Side-chain edits in a minibinder against the phosphatase YwlE

The binder covered a surface of helices and adjoining loops on YwlE, a low molecular weight protein-tyrosine phosphatase from Eubacteriales, where hydrophobic side chains lay beside polar and acidic groups. All structures and binding effects described here were predicted rather than measured.

The target sequence was: MMQKDNRTIAFVCTGNTCRSPMAEAIFNDMAEKNGVCVRAESFGIATSTGLPVSENSVIACKEIGIDLSGKASTAVADAGIEKYEKFYCMSQSHAKMLIQFFLVQPEKIAVLGISDPYGGDIEVYRHCRDEIVNSVKEILKAYEN

The 75-residue binder began as: NRLEEIKRLARKNFKMLHVPGEPPFERAMREFERAMEAAKTEEEALEVYKKYIYRMFRPMSERIRRKLGGEPLSQ

Co-folded model of the target and the binder:
């Protein structure tokens, strides 16, 4: 196991305002608490940099002690995606776009299959958050050894 | 040959993303085509592709958002 490298992973969705900001924050919180030396970032494939995270995402994460207020979206062009060792996509379509247009090696990509909460109420966002928590727990197992 | 195949696939991807008549996309396409035509090796062609592909992903284009299978940014 290499020590002191800057290991960075990415969570990917379309807008980087609903799902992937929650995944980023949940991962970083849990990784810190478990002593895992990997940091997450997130970006959107079709978005602007600087858009606010959805209010319902902020609320849903605050309920589990994670503060997304003030978090802003990052567009794929601004992410510097060459630095990421692994990409965790919310859907298959995100993965297909990374492979086809950005030439990301398929072995660097995993698809989480997180439901799109867009247009839903807070209960939909709570369900989405819980799916993300469970996925992050599974991801972290890969880094514990 | 492999160089020409790389150029063909790169041009296909750019055409899928192109929004004709929009100045930023028109400029990106022109610059990409000039650089790709000049590429003489596989490595050069891939570098041209990587350099310019990000300019084809702009949030102002509904066509590009649909190509990405993305959600609307607003209702």
């Amino acid at each position: 196991m290499m020590q002191k490298d800057n290991r960075t992973i990415a969570f990917v969705c379309t807008g980087n305002t609903c799902r992937s900001p929650m995944a980023e924050a949940i991962f970083n919180d849990m990784a810190e608490k478990n002593g895992v030396c990997v940091r997450a970032e997130s970006f959107g494939i079709a978005t602007s940099t600087g858009l606010p995270v959805s209010e319902n995402s902020v609320i849903a994460c605050k309920e589990i002690g994670i503060d997304l207020s003030g978090k802003a979206s990052t567009a794929v062009a601004d992410a510097g995606i060459e630095k990421y060792e692994k990409f965790y996509c919310m859907s298959q379509s995100h993965a297909k776009m990374l492979i086809q247009f950005f030439l990301v090696q398929p072995e660097k990509i995993a698809v989480l299959g997180i439901s799109d909460p867009y247009g839903g109420d807070i209960e939909v966002y709570r369900h989405c958050r819980d799916e993300i928590v469970n996925s992050v727990k599974e991801i972290l197992k890969a880094y514990e050894n | 040959n492999r160089l020409e195949e790389i150029k063909r696939l790169a041009r296909k991807n750019f055409k899928m993303l192109h929004v004709p008549g929009e100045p930023p996309f028109e400029r990106a396409m022109r610059e990409f085509e000039r650089a790709m035509e000049a590429a003489k090796t596989e490595e050069e062609a891939l570098e041209v592709y990587k350099k310019y592909i990000y300019r084809m992903f702009r949030p102002m284009s509904e066509r590009i958002r649909r190509k990405l299978g993305g959600e609307p940014l607003s209702q």

Initially, N13 and L17 in the binder's first helix lay against target F101, while Y49, I53, Y54 and F57 in its third helix covered a patch including target I45, V76, A77 and F101 to L103. Binder E71, in a loop, formed a salt bridge with target R19. Each mutant carried one edit and was compared with the template, the best design up to that point.

The first edit, N13→I, sharply decreased predicted affinity. The asparagine had rested on target F101 and hydrogen-bonded to target Q100, including its backbone. Isoleucine has no polar group to make such bonds, which may explain why the mutant could not be placed reliably on the target.

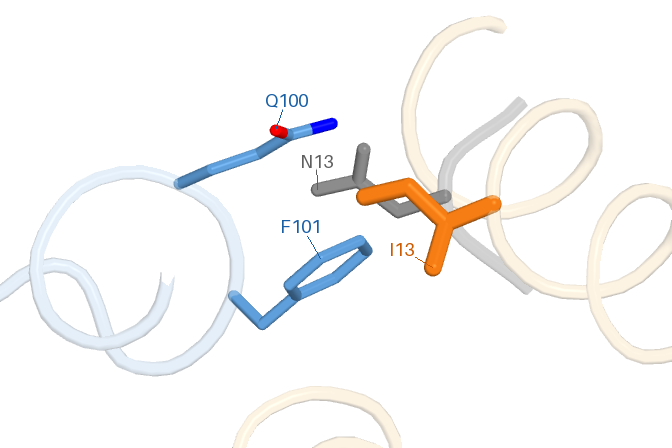
N13→I laid onto the template's pose near Q100 and F101, with the old side chain gray, the new one orange and target residues blue. Only one of the repeated predictions is pictured each time, with dashes for its possible hydrogen bonds; a bond that most other predictions lack is treated as absent in the text.

R65→L, in the third helix, was expected to hurt severely. The arginine had no lasting contact with the target, yet replacing it with an uncharged, greasy side chain left the binding mode uncertain. The contacts did not explain the loss.

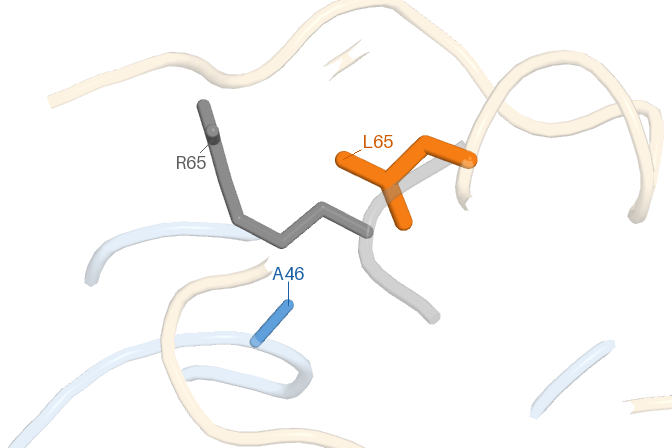
R65→L near target A46.

F57→Y came out far behind in the prediction. The phenylalanine had been nestled against target I45, F101 and F102, and the mutant had no dependable pose. Tyrosine adds only a hydroxyl, so this hydrophobic site may have lacked room or a bonding partner for it.

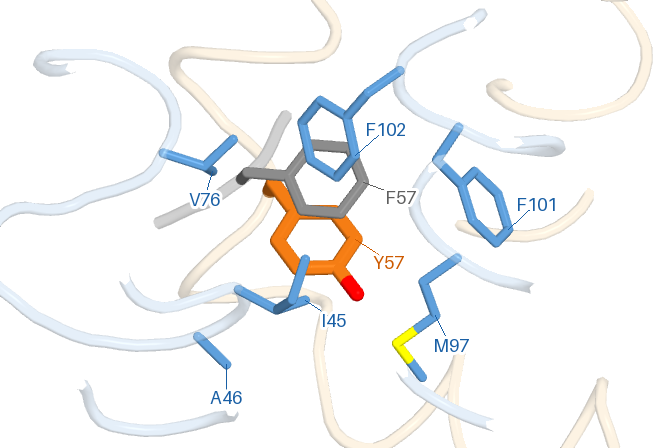
F57→Y among target I45, A46, V76, M97, F101 and F102.

With N13→W, predicted affinity decreased steeply, and no convincing complex emerged. Tryptophan can donate a hydrogen bond, but its bulky ring probably could not reproduce the small amide's bonds to target Q100.

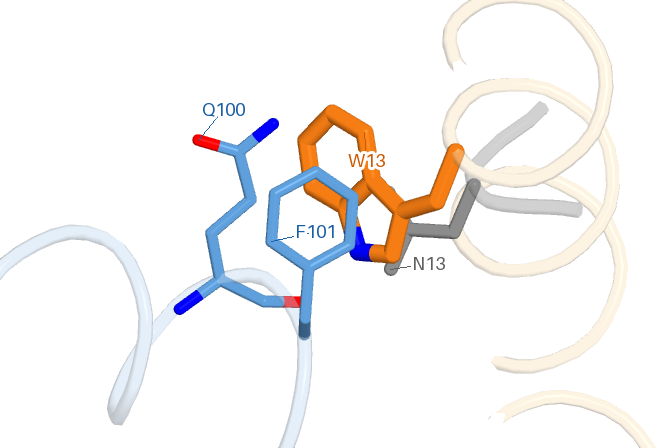
N13→W beside target Q100 and F101.

P59→V was expected to help, and the mutant became the template. Neither residue made steady contact with the target. Proline lacks the backbone NH that continues a helix's hydrogen bonding, so its removal may have steadied the third helix.

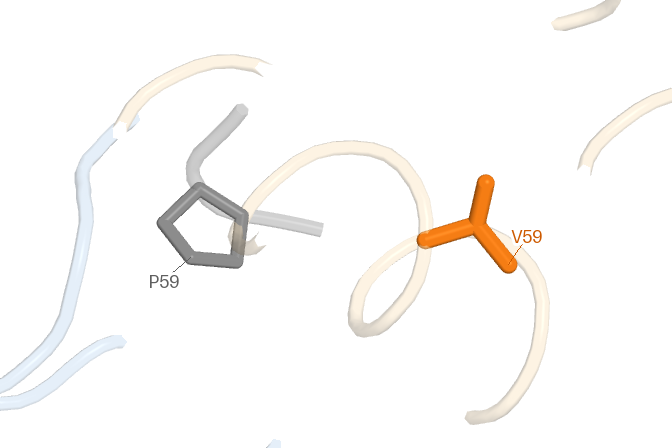
P59→V, with the old binder laid onto the new pose and no target residue near enough to draw.

L17→W came out behind in the prediction. The larger ring kept the leucine's contact with target F101 and also reached M97, but binder I53 lost its packing on target F102, and binder F57 its packing on target F101. The added bulk seemed to displace its neighbours.

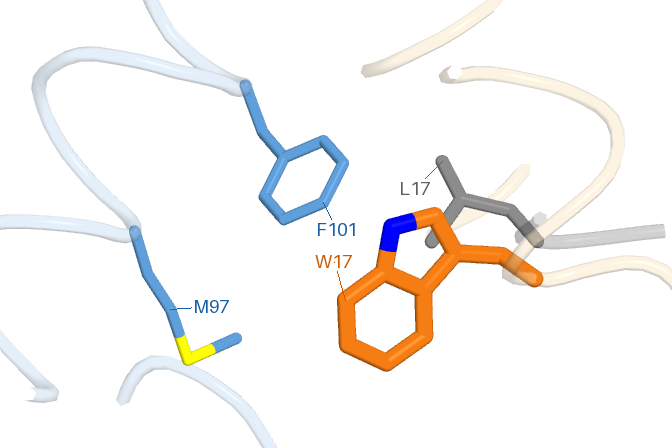
L17→W beside target M97 and F101.

Predicted affinity increased with R65→K, which was carried forward. In the template, the arginine grazed target S48 and T49, whereas lysine grazed only S48. Elsewhere, binder K50 gained a salt bridge to target E82, and binder I64 settled against target A46. Lysine, which retains the charge that leucine lacked, may have allowed the helix to seat better.

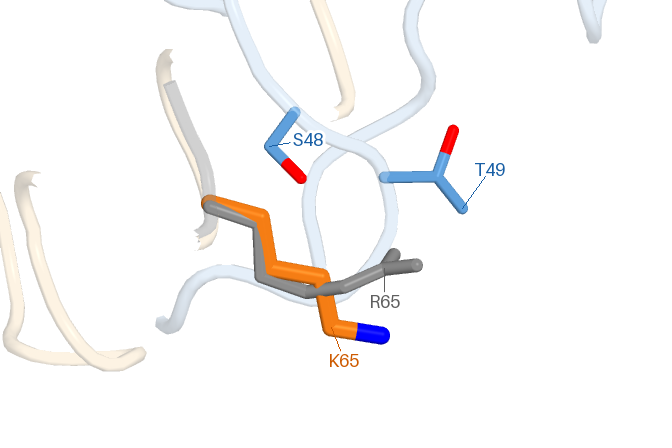
R65→K near target S48 and T49.

I53→K was expected to hurt badly. The isoleucine had lain against target F101 and F102, while lysine instead formed a salt bridge with target E82. The binder shifted, bringing its first helix against target L103, and binder N13 and Y49 lost their hydrogen bonds to the target backbone. A new charge pair apparently could not compensate for the disrupted fit.

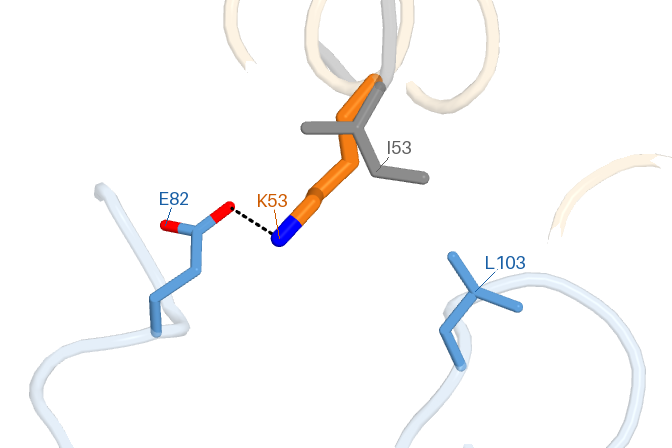
I53→K with target E82 and L103, the old binder laid onto the new pose.

F14→L, in the first helix, came out ahead in the prediction and joined the template. Neither side chain consistently touched the target, and binder I53 even lost its contact with target F102. The interface offered no explanation, although leucine may have suited the binder's own packing.

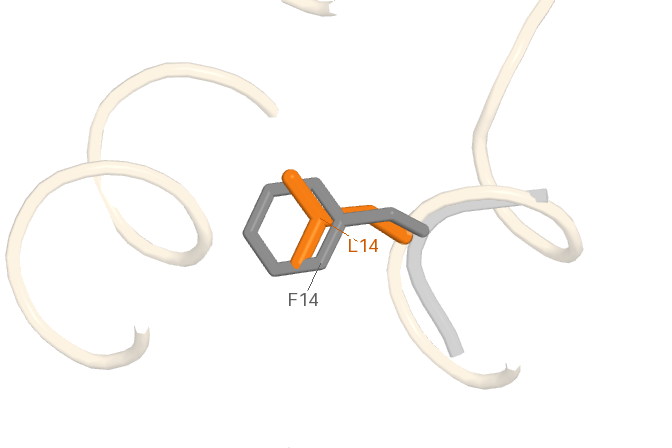
F14→L, with no target residue near enough to draw.

Y54→P decreased predicted affinity. The tyrosine had covered target A77 and F102 and hydrogen-bonded to E82, whereas proline only brushed A77 and F102. Although binder I53 regained target F102, the lost ring and hydroxyl, perhaps with strain in the helix, probably mattered more.

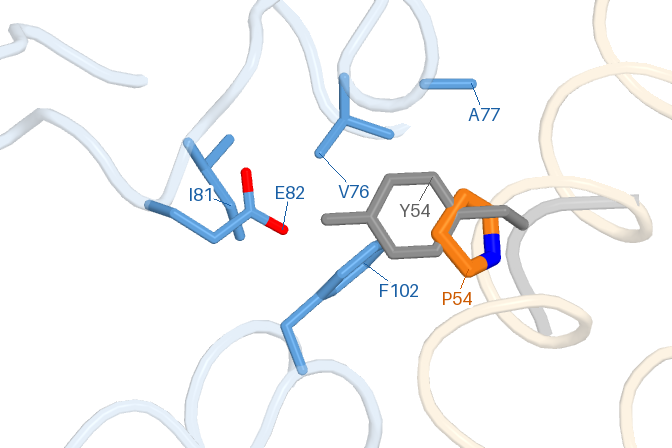
Y54→P near target V76, A77, I81, E82 and F102.

I64→N was expected to hurt. The isoleucine had leaned on A46 and T47 in a target loop, and asparagine held no stable contact in its place. This part of the loop appeared to favor a nonpolar partner.

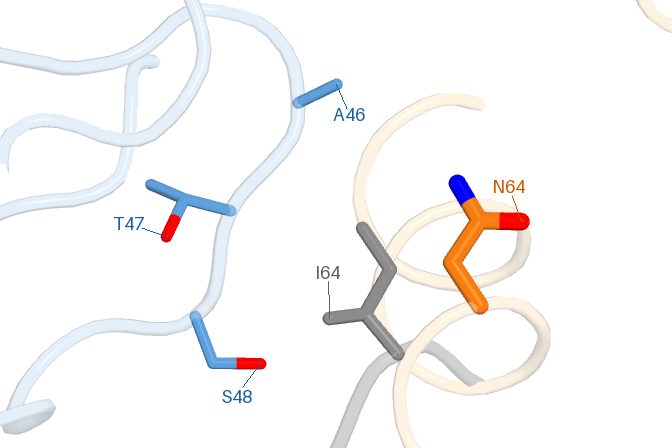
I64→N beside target A46, T47 and S48.

Y49→R left predicted affinity essentially unchanged, and the tyrosine was retained. Arginine preserved both the hydrogen bond to the backbone of target F101 and the packing on L103, and added a bond to the backbone of Q100. Binder N13 lost its own bond to that backbone, while binder I53 recovered target F102, so gains and losses may have cancelled.

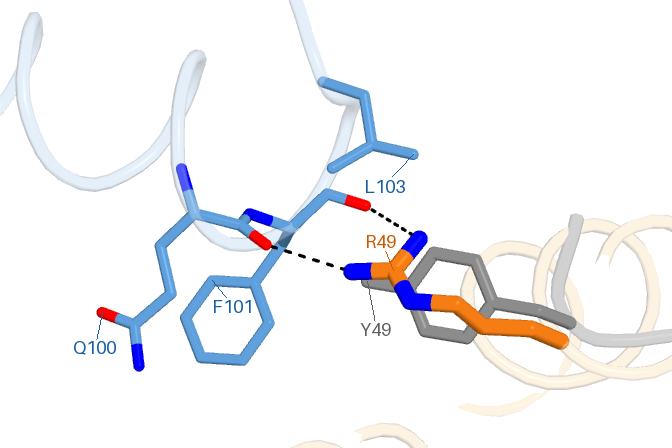
Y49→R beside target Q100, F101 and L103.

For F57→L, predicted affinity decreased greatly. In this template the phenylalanine contacted target V76, M97, F101 and F102, but with leucine no trustworthy pose was found. Hydrophobic character alone seemed insufficient without the flat ring.

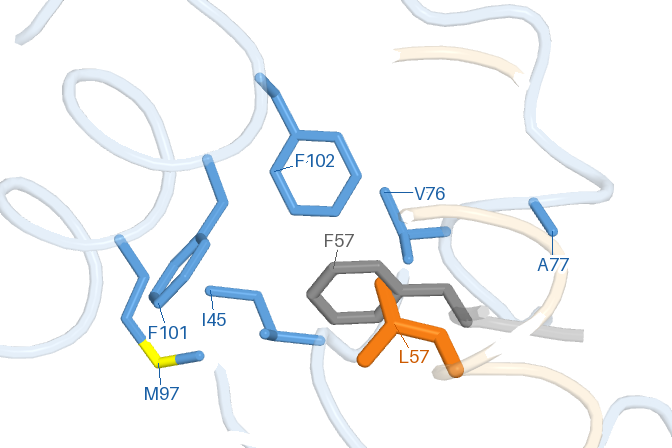
F57→L among target I45, V76, A77, M97, F101 and F102.

F57→A came out behind in the prediction. Alanine still touched target F102 but gave up V76, M97 and F101, presumably leaving the site underfilled. The contacts did not reveal why it cost less than leucine or tyrosine.

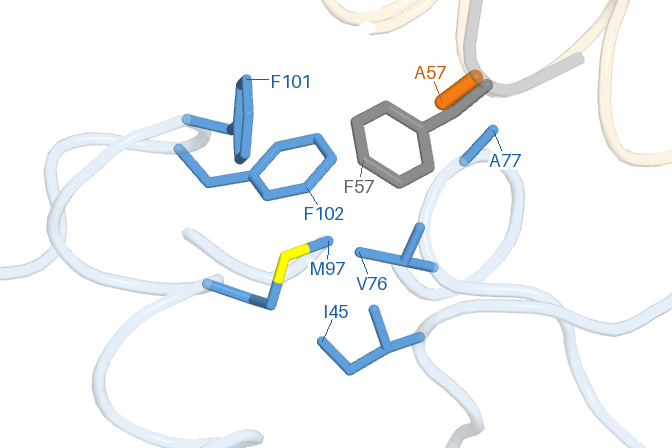
F57→A among target I45, V76, A77, M97, F101 and F102.

Y49→L was expected to hurt considerably. Both the bond to the backbone of target F101 and the packing on L103 disappeared, although binder I53 regained target F102. Given that arginine had been tolerated, the position seemed to need reach and a hydrogen-bond donor more than an aromatic ring.

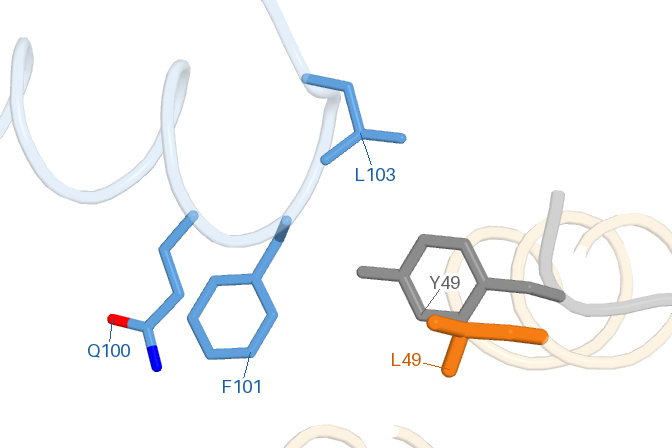
Y49→L near target Q100, F101 and L103.

P72→E, in the binder's C-terminal loop, came out about level in the prediction and was not kept. Proline had rested on target P52, while glutamate merely skimmed target T17, suggesting that this peripheral contact contributed little.

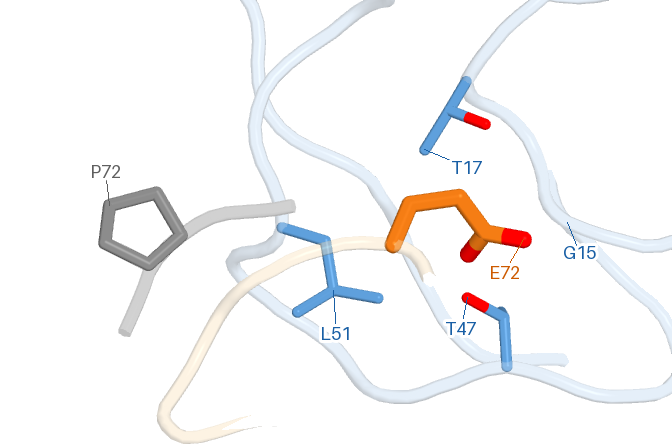
P72→E near target G15, T17, T47 and L51, with the old binder laid onto the new pose.

Predicted affinity decreased with S61→D. The serine had hydrogen-bonded to the backbone of target T47. Aspartate lost that bond and placed a negative charge near target D78, so repulsion probably added to the penalty.

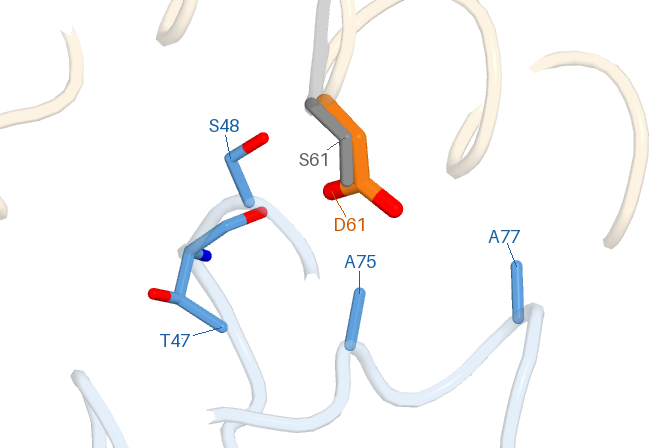
S61→D near target T47, S48, A75 and A77.

F57→T came out well behind in the prediction. Threonine retained target V76 and F102 but lost M97 and F101, and the contacts gained by binder I53 with target F102 and binder S61 with target S48 did not make up the difference. Like the other replacements, it apparently could not match the fit of the plain aromatic ring.

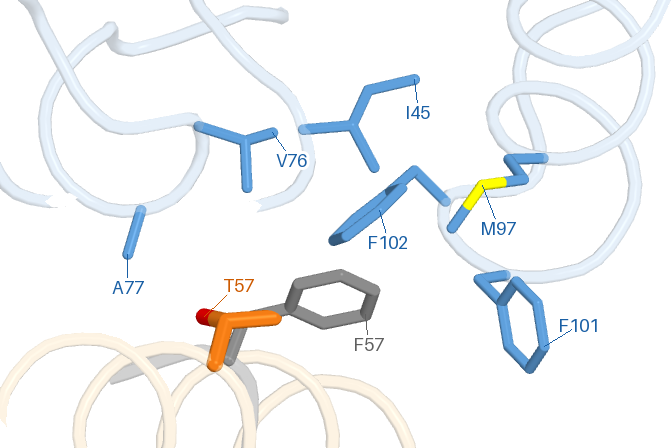
F57→T among target I45, V76, A77, M97, F101 and F102.

The best design combined P59→V, R65→K and F14→L. It came out far ahead of the starting binder in the prediction, with a confidently modelled interface.

Its sequence was: NRLEEIKRLARKNLKMLHVPGEPPFERAMREFERAMEAAKTEEEALEVYKKYIYRMFRVMSERIKRKLGGEPLSQ

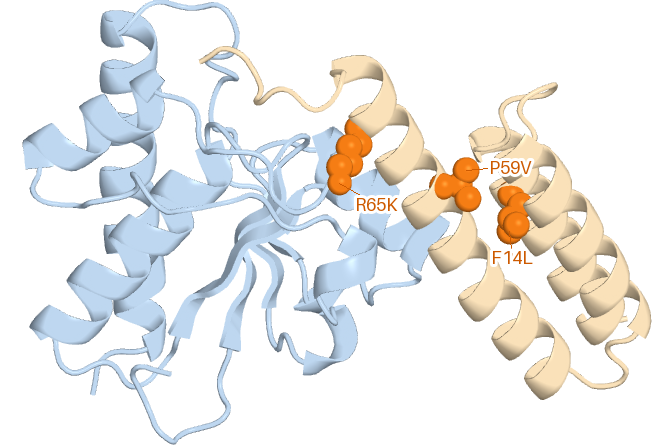
The final complex, with the target pale blue, the binder pale orange and the side chains that differ from the start as orange spheres.

Taken together, the predictions favored a hydrophobic centre against target V76, M97, F101 and F102. On the binder, this meant phenylalanine at 57, flanked by compact nonpolar residues at 17 and 53 and a tyrosine at 54 that also reached target E82. Around that centre they favored hydrogen bonds to the target backbone: asparagine at 13 for target Q100, a long donor such as tyrosine or arginine at 49 for target F101, and serine at 61 for target T47. Isoleucine at 64 suited the same target loop, and binder K50 and R58 paired with target E82 and D78 in the final model, although neither was edited.

All the retained edits lay at positions with little or no target contact, where the predictions preferred leucine at 14, valine at 59 and lysine at 65. They disfavored every replacement tried for binder F57, extra bulk at 17, a charge at 53, proline at 54 or 59, a polar amide at 64, leucine at 65, an acid facing target D78, and hydrophobic substitutes for the side chains that bonded to the target backbone.